# Fitting a Nanobody to a Helical Face of a DUF6673 Protein

How does a binder grip a surface where oily and charged side chains lie side by side? On this mostly helical site of a DUF6673 family protein from Faecalitalea cylindroides, leucines and methionines mingle with glutamates, glutamines and an arginine. A nanobody must cover the nonpolar groups while leaving the polar ones with partners.

Target sequence: MKTKINGKNISFNMYDMKDAKKYEDALKVLSEEEQAIQSSVAKMEDEEISMFVFLEKQINMIKKFFISTTGVDVIGDCTDLLAAREMYDQLLKAIKSDQKKIAPFSTKRIH

Starting nanobody: QVQLQESGGGLVQPGGSLRLSCAASGTGASVFNAGWYRQAPGKERELVASIFLLGSIKYAESVEGRFTISRDNVKNTLYLQMNSLKPEDTAMYYCRDYTSGSWGQGTQVTVSS

Predicted structure:
């Protein structure tokens, strides 16, 4: 798959084992990091960390995901969490669209 | 100011179901990082469920498998589907927007025969 997100060209081939592994590993790390953010919510409630630190953690989590999957820092100097989330959604939509082209759930297909 | 309005509470028999809603409004309102808490009489407020920016969800152990948190980002509304309700689920339920730190006023849930 080739697409452009935040003005940056991205390529990813889910049928290349190297790219598929990068994607799977990145999803595992993302899941772990989002769970750690739940702890940050508790720390904000106790005033141990600021809203700035909370937002920064979430933007950095998305940045790391892009670098791990695509090799490109698509987020760059973006400081807007909602904009970063939209870029993340664009990447996932592109990957899922590519999967639908190749791995159908048709009963007419073998295996 | 972010304003949060809970609804959907009420009286229900054990084993019943309720769906709570929390509508967020005002400048900066969102449900991207939000959750449900509850407080029973004489107890501290406790986390029930959270939903985060990228869709990660956390449940309190006591409600996992029975409660489902969800959201509608277009309506800025947070939901809690509560199934298989037990008397110990009786509490005032609050929603919270983690980004603003705002709390709703609460909706009462009472599970009694």
């Amino acid at each position: 798959m080739k697409t452009k997100i935040n003005g940056k060209n991205i390529s990813f081939n889910m049928y290349d084992m190297k790219d598929a592994k990068k994607y799977e590993d990145a999803l595992k790390v993302l899941s772990e990091e989002e769970q750690a953010i739940q702890s940050s919510v508790a720390k904000m409630e106790d005033e141990e960390i600021s809203m700035f630190v909370f937002l920064e953690k979430q933007i950095n989590m998305i940045k790391k995901f892009f670098i791990s999957t695509t090799g490109v820092d698509v987020i760059g100097d973006c400081t807007d969490l909602l904009a970063a989330r939209e870029m993340y959604d664009q990447l996932l939509k592109a990957i899922k669209s590519d999967q639908k082209k190749i791995a159908p759930f048709s009963t007419k297909r073998i295996h | 100011q972010v304003q949060l309005q809970e609804s959907g509470g009420g009286l229900v028999q054990p084993g019943g179901s309720l769906r709570l809603s929390c509508a967020a409004s005002g400048t900066g309102a969102s449900v991207f990082n939000a959750g449900w808490y509850r407080q029973a009489p004489g107890k501290e407020r406790e986390l029930v469920a959270s939903i985060f920016l990228l869709g990660s969800i956390k449940y309190a152990e006591s409600v996992e498998g029975r409660f489902t948190i969800s959201r509608d980002n277009v309506k800025n509304t947070l939901y809690l589907q509560m199934n298989s309700l037990k008397p110990e689920d009786t509490a005032m339920y609050y929603c919270r927007d983690y980004t603003s730190g705002s709390w709703g006023q609460g909706t009462q849930v009472t599970v009694s025969s």

All structures and outcomes here are computed, not measured. Residues are numbered sequentially along each chain, not by an antibody scheme. Each candidate alters the nanobody and is compared with the baseline, the best design so far.

## Candidate 1

What happens on changing leucine 53 to tyrosine in CDR2?

Result: Predicted binding is weaker. The original leucine rests against target Leu81 and Arg85, with a backbone hydrogen bond to the arginine. The tyrosine variant cannot be placed confidently, perhaps because its ring fits poorly there.

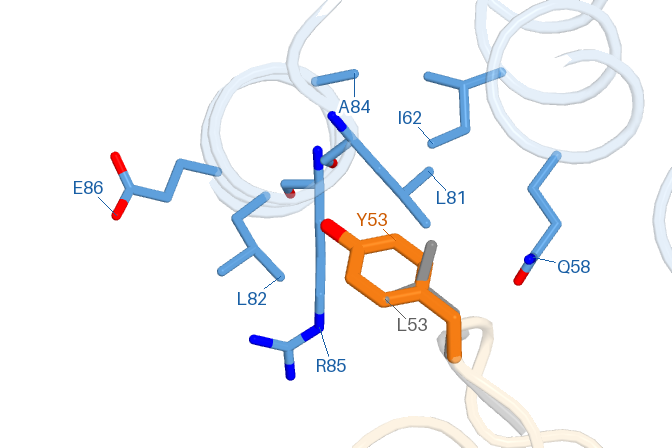
Leucine 53 to tyrosine, overlaid on the earlier pose near target Leu81 and Arg85, with the old side chain gray, the new orange and target residues blue. Here and below, any dashes link polar atoms that lie close in one sampled model; a bond that most other predictions lack is treated as absent in the text.

## Candidate 2

How does CDR2 take leucine 53 to phenylalanine together with leucine 54 to arginine?

Result: The modelled interface deteriorates, and the pose is uncertain. Binder Leu54 sits among target Leu30, Glu34, Met61, Ile62 and Tyr88. This largely nonpolar pocket seems a poor home for a charge, but either change could be responsible.

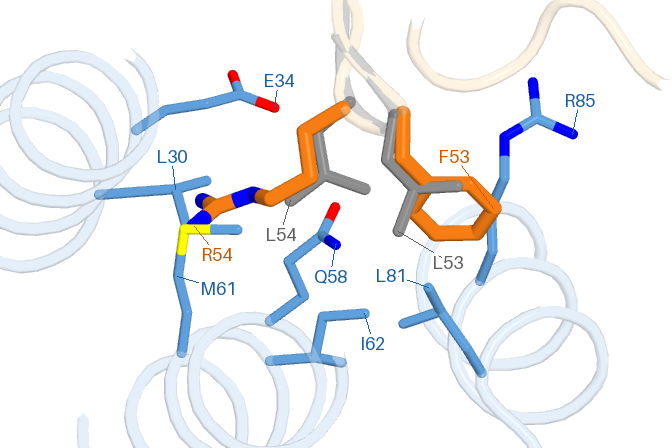
Leucine 53 to phenylalanine and leucine 54 to arginine, overlaid on the earlier pose near target Leu30, Met61 and Leu81.

## Candidate 3

What about serine 56 to tyrosine in CDR2, with arginine 96 to lysine in CDR3?

Result: Predicted binding is essentially unchanged, so the baseline stands. The serine touches target Glu34, and the tyrosine also reaches Gln35 and Gln38. Neither residue at binder position 96 makes steady contact. Covering more surface brings this pair no net gain.

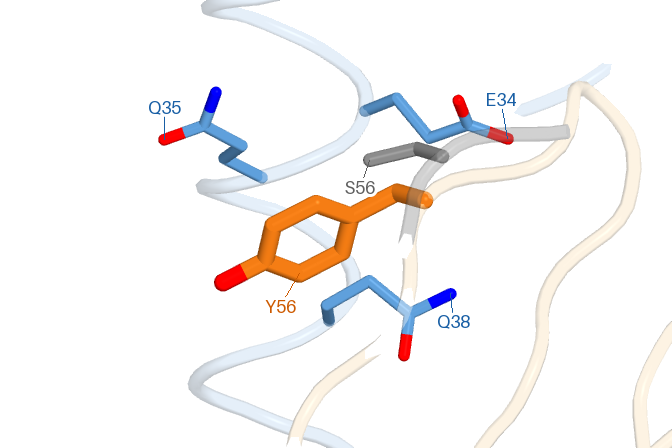
Serine 56 to tyrosine, with target Glu34, Gln35 and Gln38.

## Candidate 4

What follows from glycine 55 to lysine and lysine 58 to glutamine, both in CDR2?

Result: The modelled interface improves, and both changes enter the baseline. Binder Lys58 only leaned on target Gln38; glutamine keeps that contact and hydrogen-bonds to target Ser39 and the Gln35 backbone. Binder Ser50 gains hydrogen bonds to target Gln38, and binder Leu53 now meets target Gln58.

The glycine grazed target Glu34, whereas Lys55 brings a like charge near target Arg85. The glutamine therefore looks the likelier contributor, though it is not tested alone.

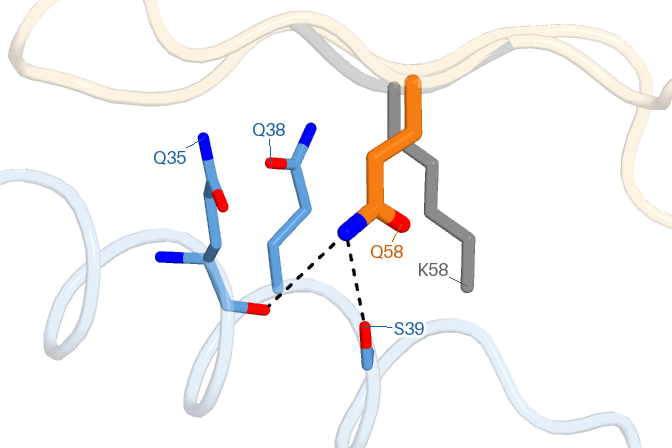
Lysine 58 to glutamine, with target Gln35, Gln38 and Ser39.

## Candidate 5

Where does threonine 99 to lysine, in CDR3, take the design?

Result: Predicted binding is much weaker, with no reliable pose. The threonine brushes target Met51, Phe54 and Leu55. That greasy patch probably offers nothing to offset stripping water from a charged lysine.

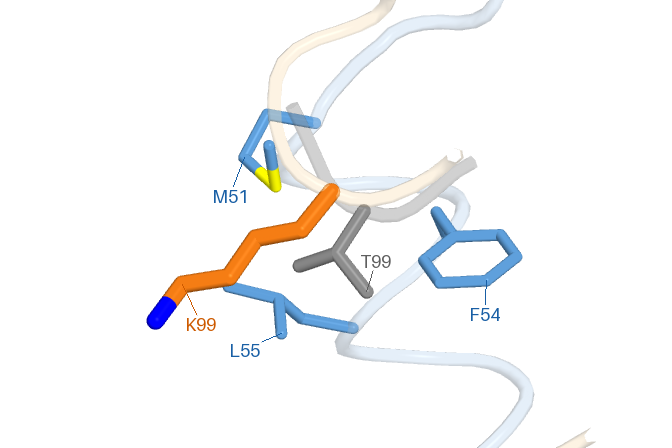
Threonine 99 to lysine, with target Met51, Phe54 and Leu55.

## Candidate 6

What does serine 56 to aspartate do in CDR2?

Result: The modelled interface deteriorates sharply. In this baseline, the serine hydrogen-bonds to target Glu34 through both side chain and backbone, and to Gln38 through its backbone. The aspartate variant has no dependable pose, plausibly because its carboxylate repels the glutamate.

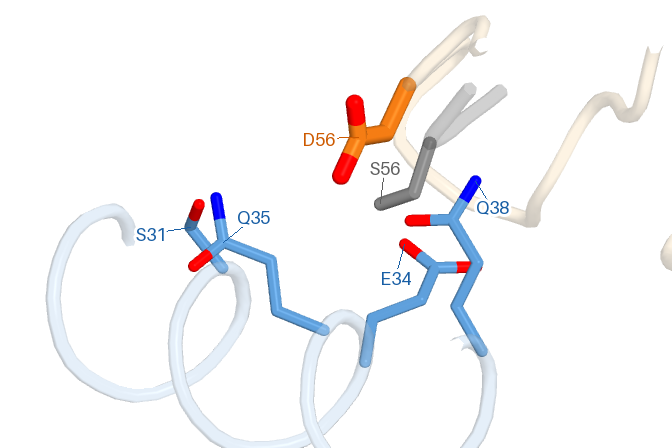
Serine 56 to aspartate, with target Ser31, Glu34, Gln35 and Gln38.

## Candidate 7

Suppose phenylalanine 32 to valine, in CDR1, accompanies serine 56 to tyrosine?

Result: Predicted binding is far weaker, and the placement is doubtful. Binder Phe32 lies against target Leu82 and Arg85, which a short valine may not reach. Tyr56 was tolerated in candidate 3, but the serine it replaces now makes hydrogen bonds, so both changes remain suspects.

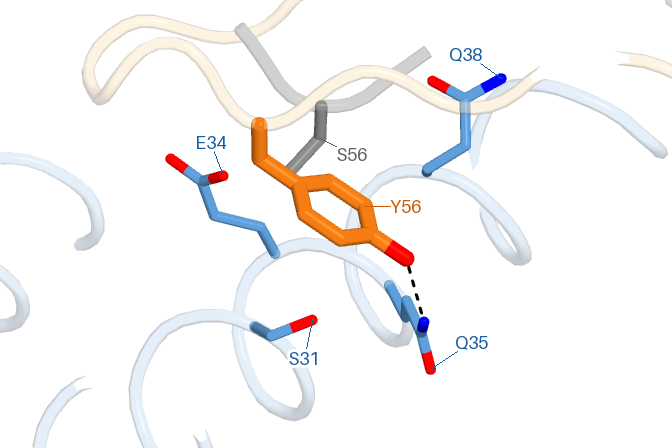
Serine 56 to tyrosine, with target Glu34, Gln35 and Gln38.

## Candidate 8

How does leucine 53 to phenylalanine fare by itself?

Result: The modelled interface deteriorates badly, leaving no trustworthy pose. The leucine now nestles against target Gln58, Leu81 and Arg85, while its backbone bonds to Glu34 and Arg85. Phenylalanine is also hydrophobic, so shape is the likely problem.

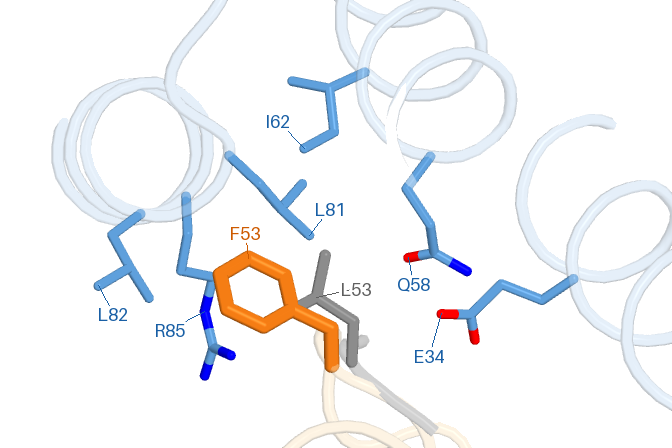
Leucine 53 to phenylalanine, with target Gln58, Leu81 and Arg85.

## Candidate 9

What comes of asparagine 33 to alanine in CDR1, plus glutamine 58 to lysine in CDR2?

Result: Predicted binding is much weaker, and the model cannot settle on a pose. Binder Asn33 touches target Phe54 and hydrogen-bonds to target Gln58, a bond alanine's side chain cannot make. Restoring lysine also removes the amide that bonds to target Gln35 and Ser39. The two costs cannot be separated.

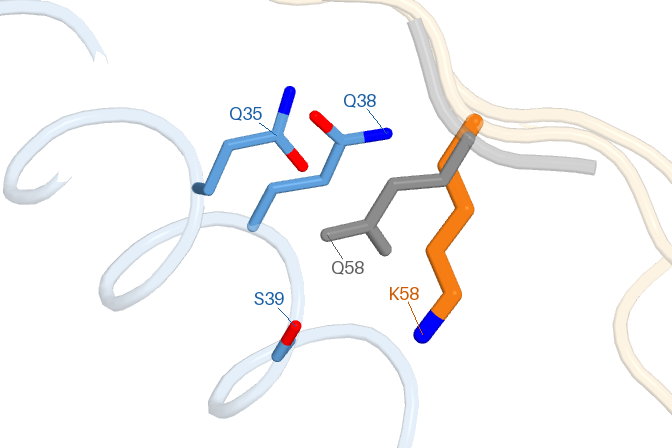
Glutamine 58 to lysine, with target Gln35, Gln38 and Ser39.

## Candidate 10

And leucine 53 to serine, a smaller, polar side chain?

Result: The modelled interface deteriorates severely, with the docking left uncertain. Serine presumably cannot fill the space leucine occupies against target Leu81 and Arg85. Together with the aromatic variants, this suggests a narrow preference in size and shape.

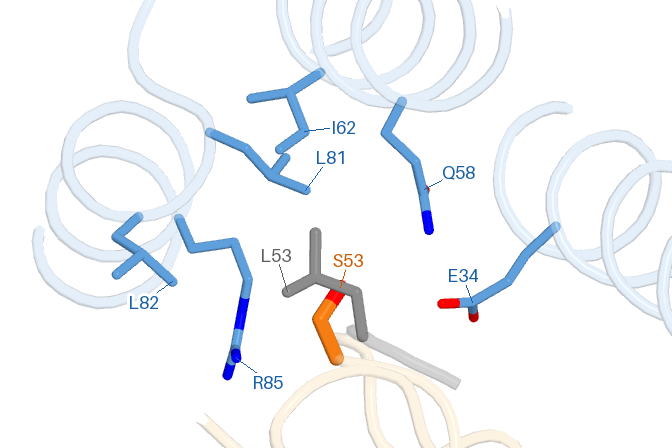
Leucine 53 to serine, with target Gln58, Leu81 and Arg85.

## Candidate 11

What is the effect of glycine 101 to asparagine in CDR3?

Result: Predicted binding is stronger, and Asn101 joins the baseline. The glycine had no lasting contact, while asparagine lies against target Asp46 and hydrogen-bonds to its backbone. Binder Tyr98 also gains contact with target Phe54. The amide may help anchor CDR3 to the target's loop.

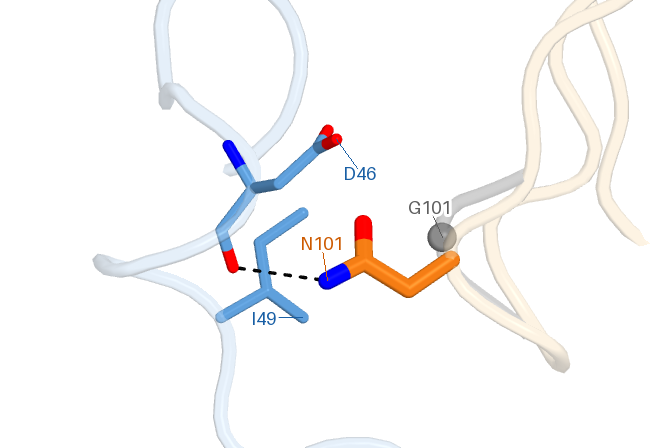
Glycine 101 to asparagine, with target Asp46 and Ile49.

## Candidate 12

How does CDR2 respond to leucine 54 to tyrosine and lysine 55 to arginine?

Result: The modelled interface deteriorates greatly, and no pose is convincing. Tyrosine may be too bulky and polar for the leucine's pocket around target Leu30 and Met61. Binder Lys55 only skims target Glu34, but a role for arginine cannot be excluded.

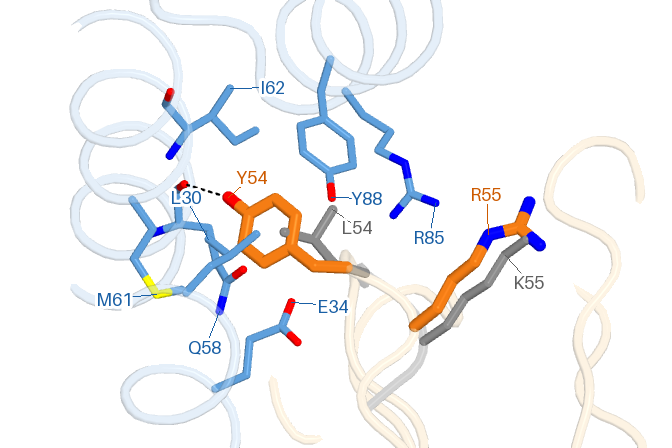
Leucine 54 to tyrosine and lysine 55 to arginine, with target Leu30, Glu34, Met61 and Arg85.

## Candidate 13

What if threonine 99 to lysine comes with serine 100 to glutamate?

Result: Predicted binding is far weaker, again without a secure pose. Both original residues lightly touch target Met51, so the changes put opposite charges beside a nonpolar patch. Lys99 alone already fared badly, and glutamate does not rescue it.

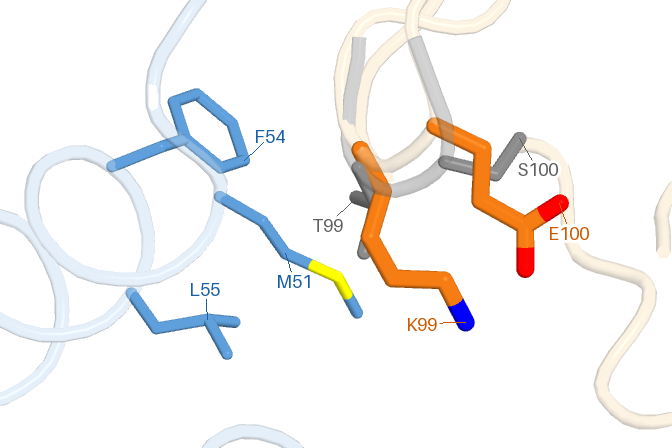
Threonine 99 to lysine and serine 100 to glutamate, with target Met51, Phe54 and Leu55.

## Candidate 14

What does alanine 34 to valine, in CDR1, bring?

Result: The modelled interface improves, and Val34 is carried forward. Neither residue steadily touches the target, so contacts do not explain the gain. Firmer packing within the nanobody is one possibility.

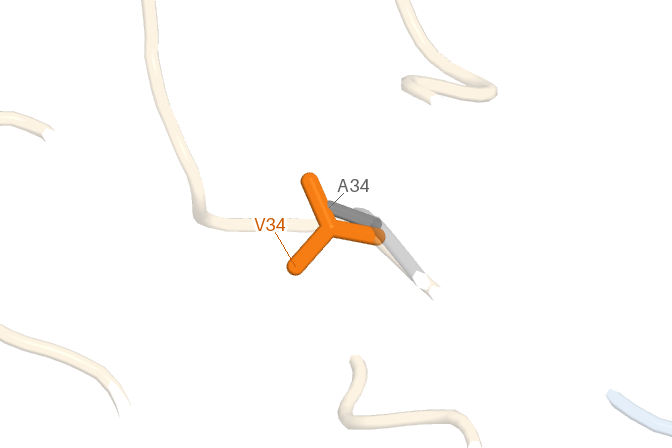
Alanine 34 to valine, with no target residue close enough to draw.

## Candidate 15

How does isoleucine 57 to proline play out in CDR2?

Result: Predicted binding is much weaker, and the pose becomes unreliable. The isoleucine scarcely meets target Gln38, but it sits between binder Ser56 and Gln58, both hydrogen-bonded to the target. Proline restricts the backbone and lacks an amide hydrogen, so it may misalign them.

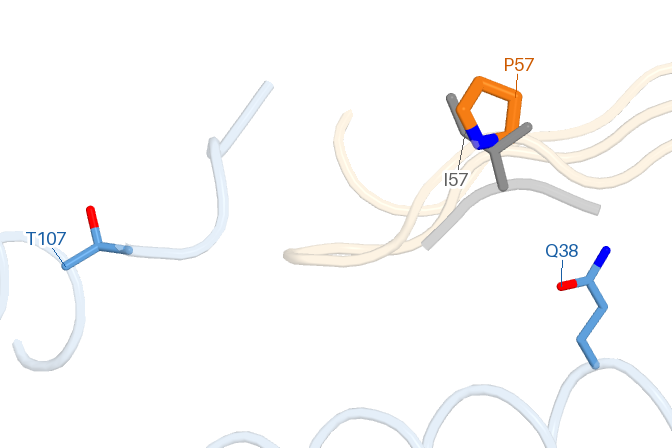
Isoleucine 57 to proline, with target Gln38 and Thr107.

## Candidate 16

What about leucine 53 to isoleucine with tyrosine 59 to arginine, both in CDR2?

Result: The modelled interface is about as good as before, and neither change is kept. Isoleucine retains packing against target Leu81 and Arg85 and the backbone bond to Glu34, but loses the Arg85 bond and the contact with target Gln58. Its leucine-like size probably explains the tolerance. Binder position 59 makes no steady contact either way.

Elsewhere, binder Arg45 and Trp103 settle against target Met44, while binder Arg96 and Asn101 lose their polar links to the Met44–Asp46 loop.

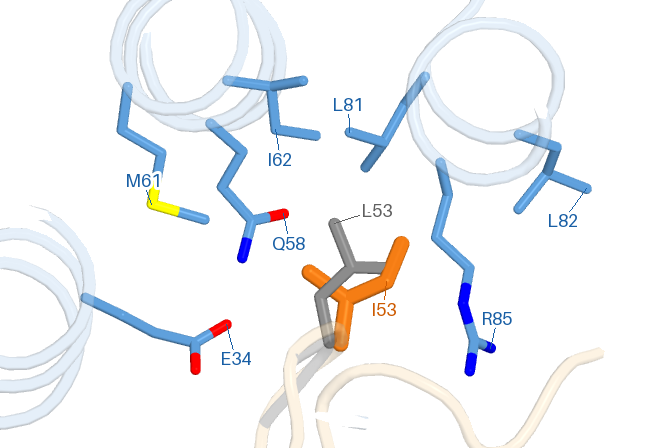
Leucine 53 to isoleucine, with target Glu34, Leu81 and Arg85.

## Candidate 17

What happens with serine 100 to tyrosine in CDR3?

Result: Predicted binding holds about level, and the serine stays. Tyrosine turns a glancing touch on target Met51 into real packing, and binder Arg45 and Trp103 meet target Met44. However, binder Arg96, Asn101 and Trp103 lose hydrogen bonds to target Met44 or Asp46. The gains and losses appear to cancel.

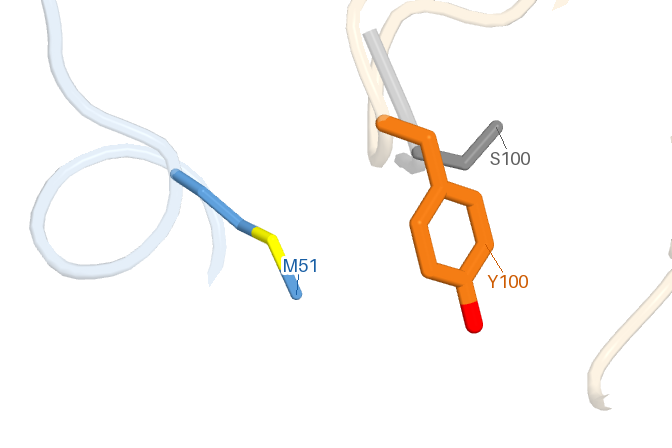
Serine 100 to tyrosine, with target Met51.

## Candidate 18

How does leucine 54 to histidine fare in CDR2?

Result: The modelled interface deteriorates sharply. Histidine keeps the leucine's contacts with target Leu30, Glu34 and Tyr88 and its backbone bond to Glu34, while trading Met61 for Ile62. So small a shift hardly explains the drop; burying a polar ring among nonpolar groups may be the cost.

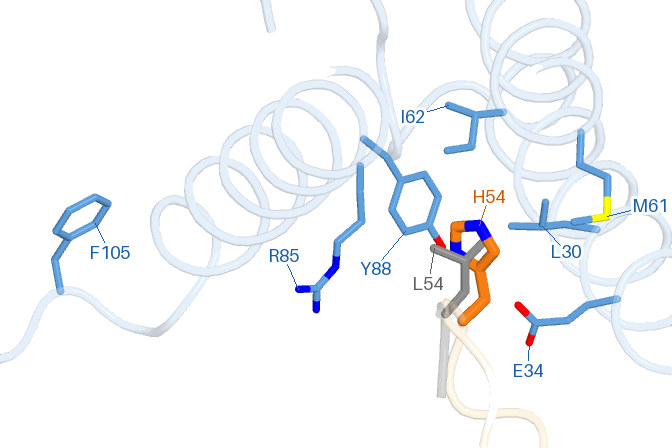
Leucine 54 to histidine, with target Leu30, Glu34, Met61, Ile62 and Tyr88.

## What does this target want?

The best design is candidate 14, carrying alanine 34 to valine, glycine 55 to lysine, lysine 58 to glutamine and glycine 101 to asparagine. Its predicted binding is far stronger than the starting nanobody's, and its interface is modelled with confidence.

Final nanobody: QVQLQESGGGLVQPGGSLRLSCAASGTGASVFNVGWYRQAPGKERELVASIFLLKSIQYAESVEGRFTISRDNVKNTLYLQMNSLKPEDTAMYYCRDYTSNSWGQGTQVTVSS

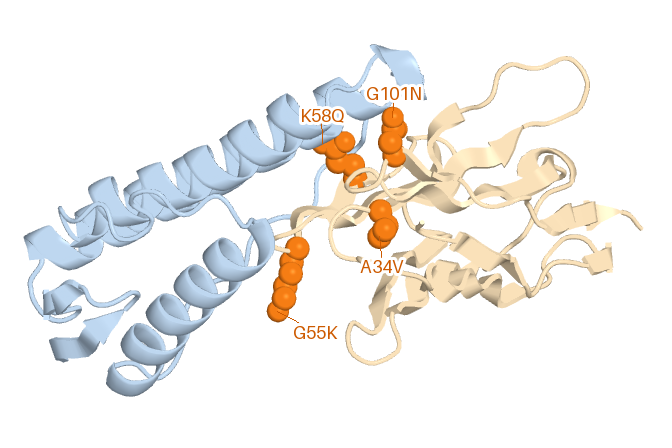
The final complex, with the target pale blue, the binder pale orange and side chains that differ from the start as orange spheres.

The predictions favor an aliphatic core in CDR2: leucine, or possibly isoleucine, at binder position 53 against target Leu81 and Arg85, and leucine at 54 in the pocket by target Leu30 and Met61. Binder Phe32, Phe52 and Tyr98 add aromatic packing around it.

They also favor neutral hydrogen-bonding side chains. Binder Ser50, Ser56 and Gln58 engage the target helix from Glu34 to Ser39, and binder Asn33 pairs with target Gln58. Binder Asn101 joins Arg96 and Trp103 at target Asp46. Away from the interface, valine is preferred to alanine at binder position 34.

On the binder, the predictions argue against aromatic rings or serine at 53, polar or charged replacements at 54, aspartate at 56, proline at 57 and lysine at 99.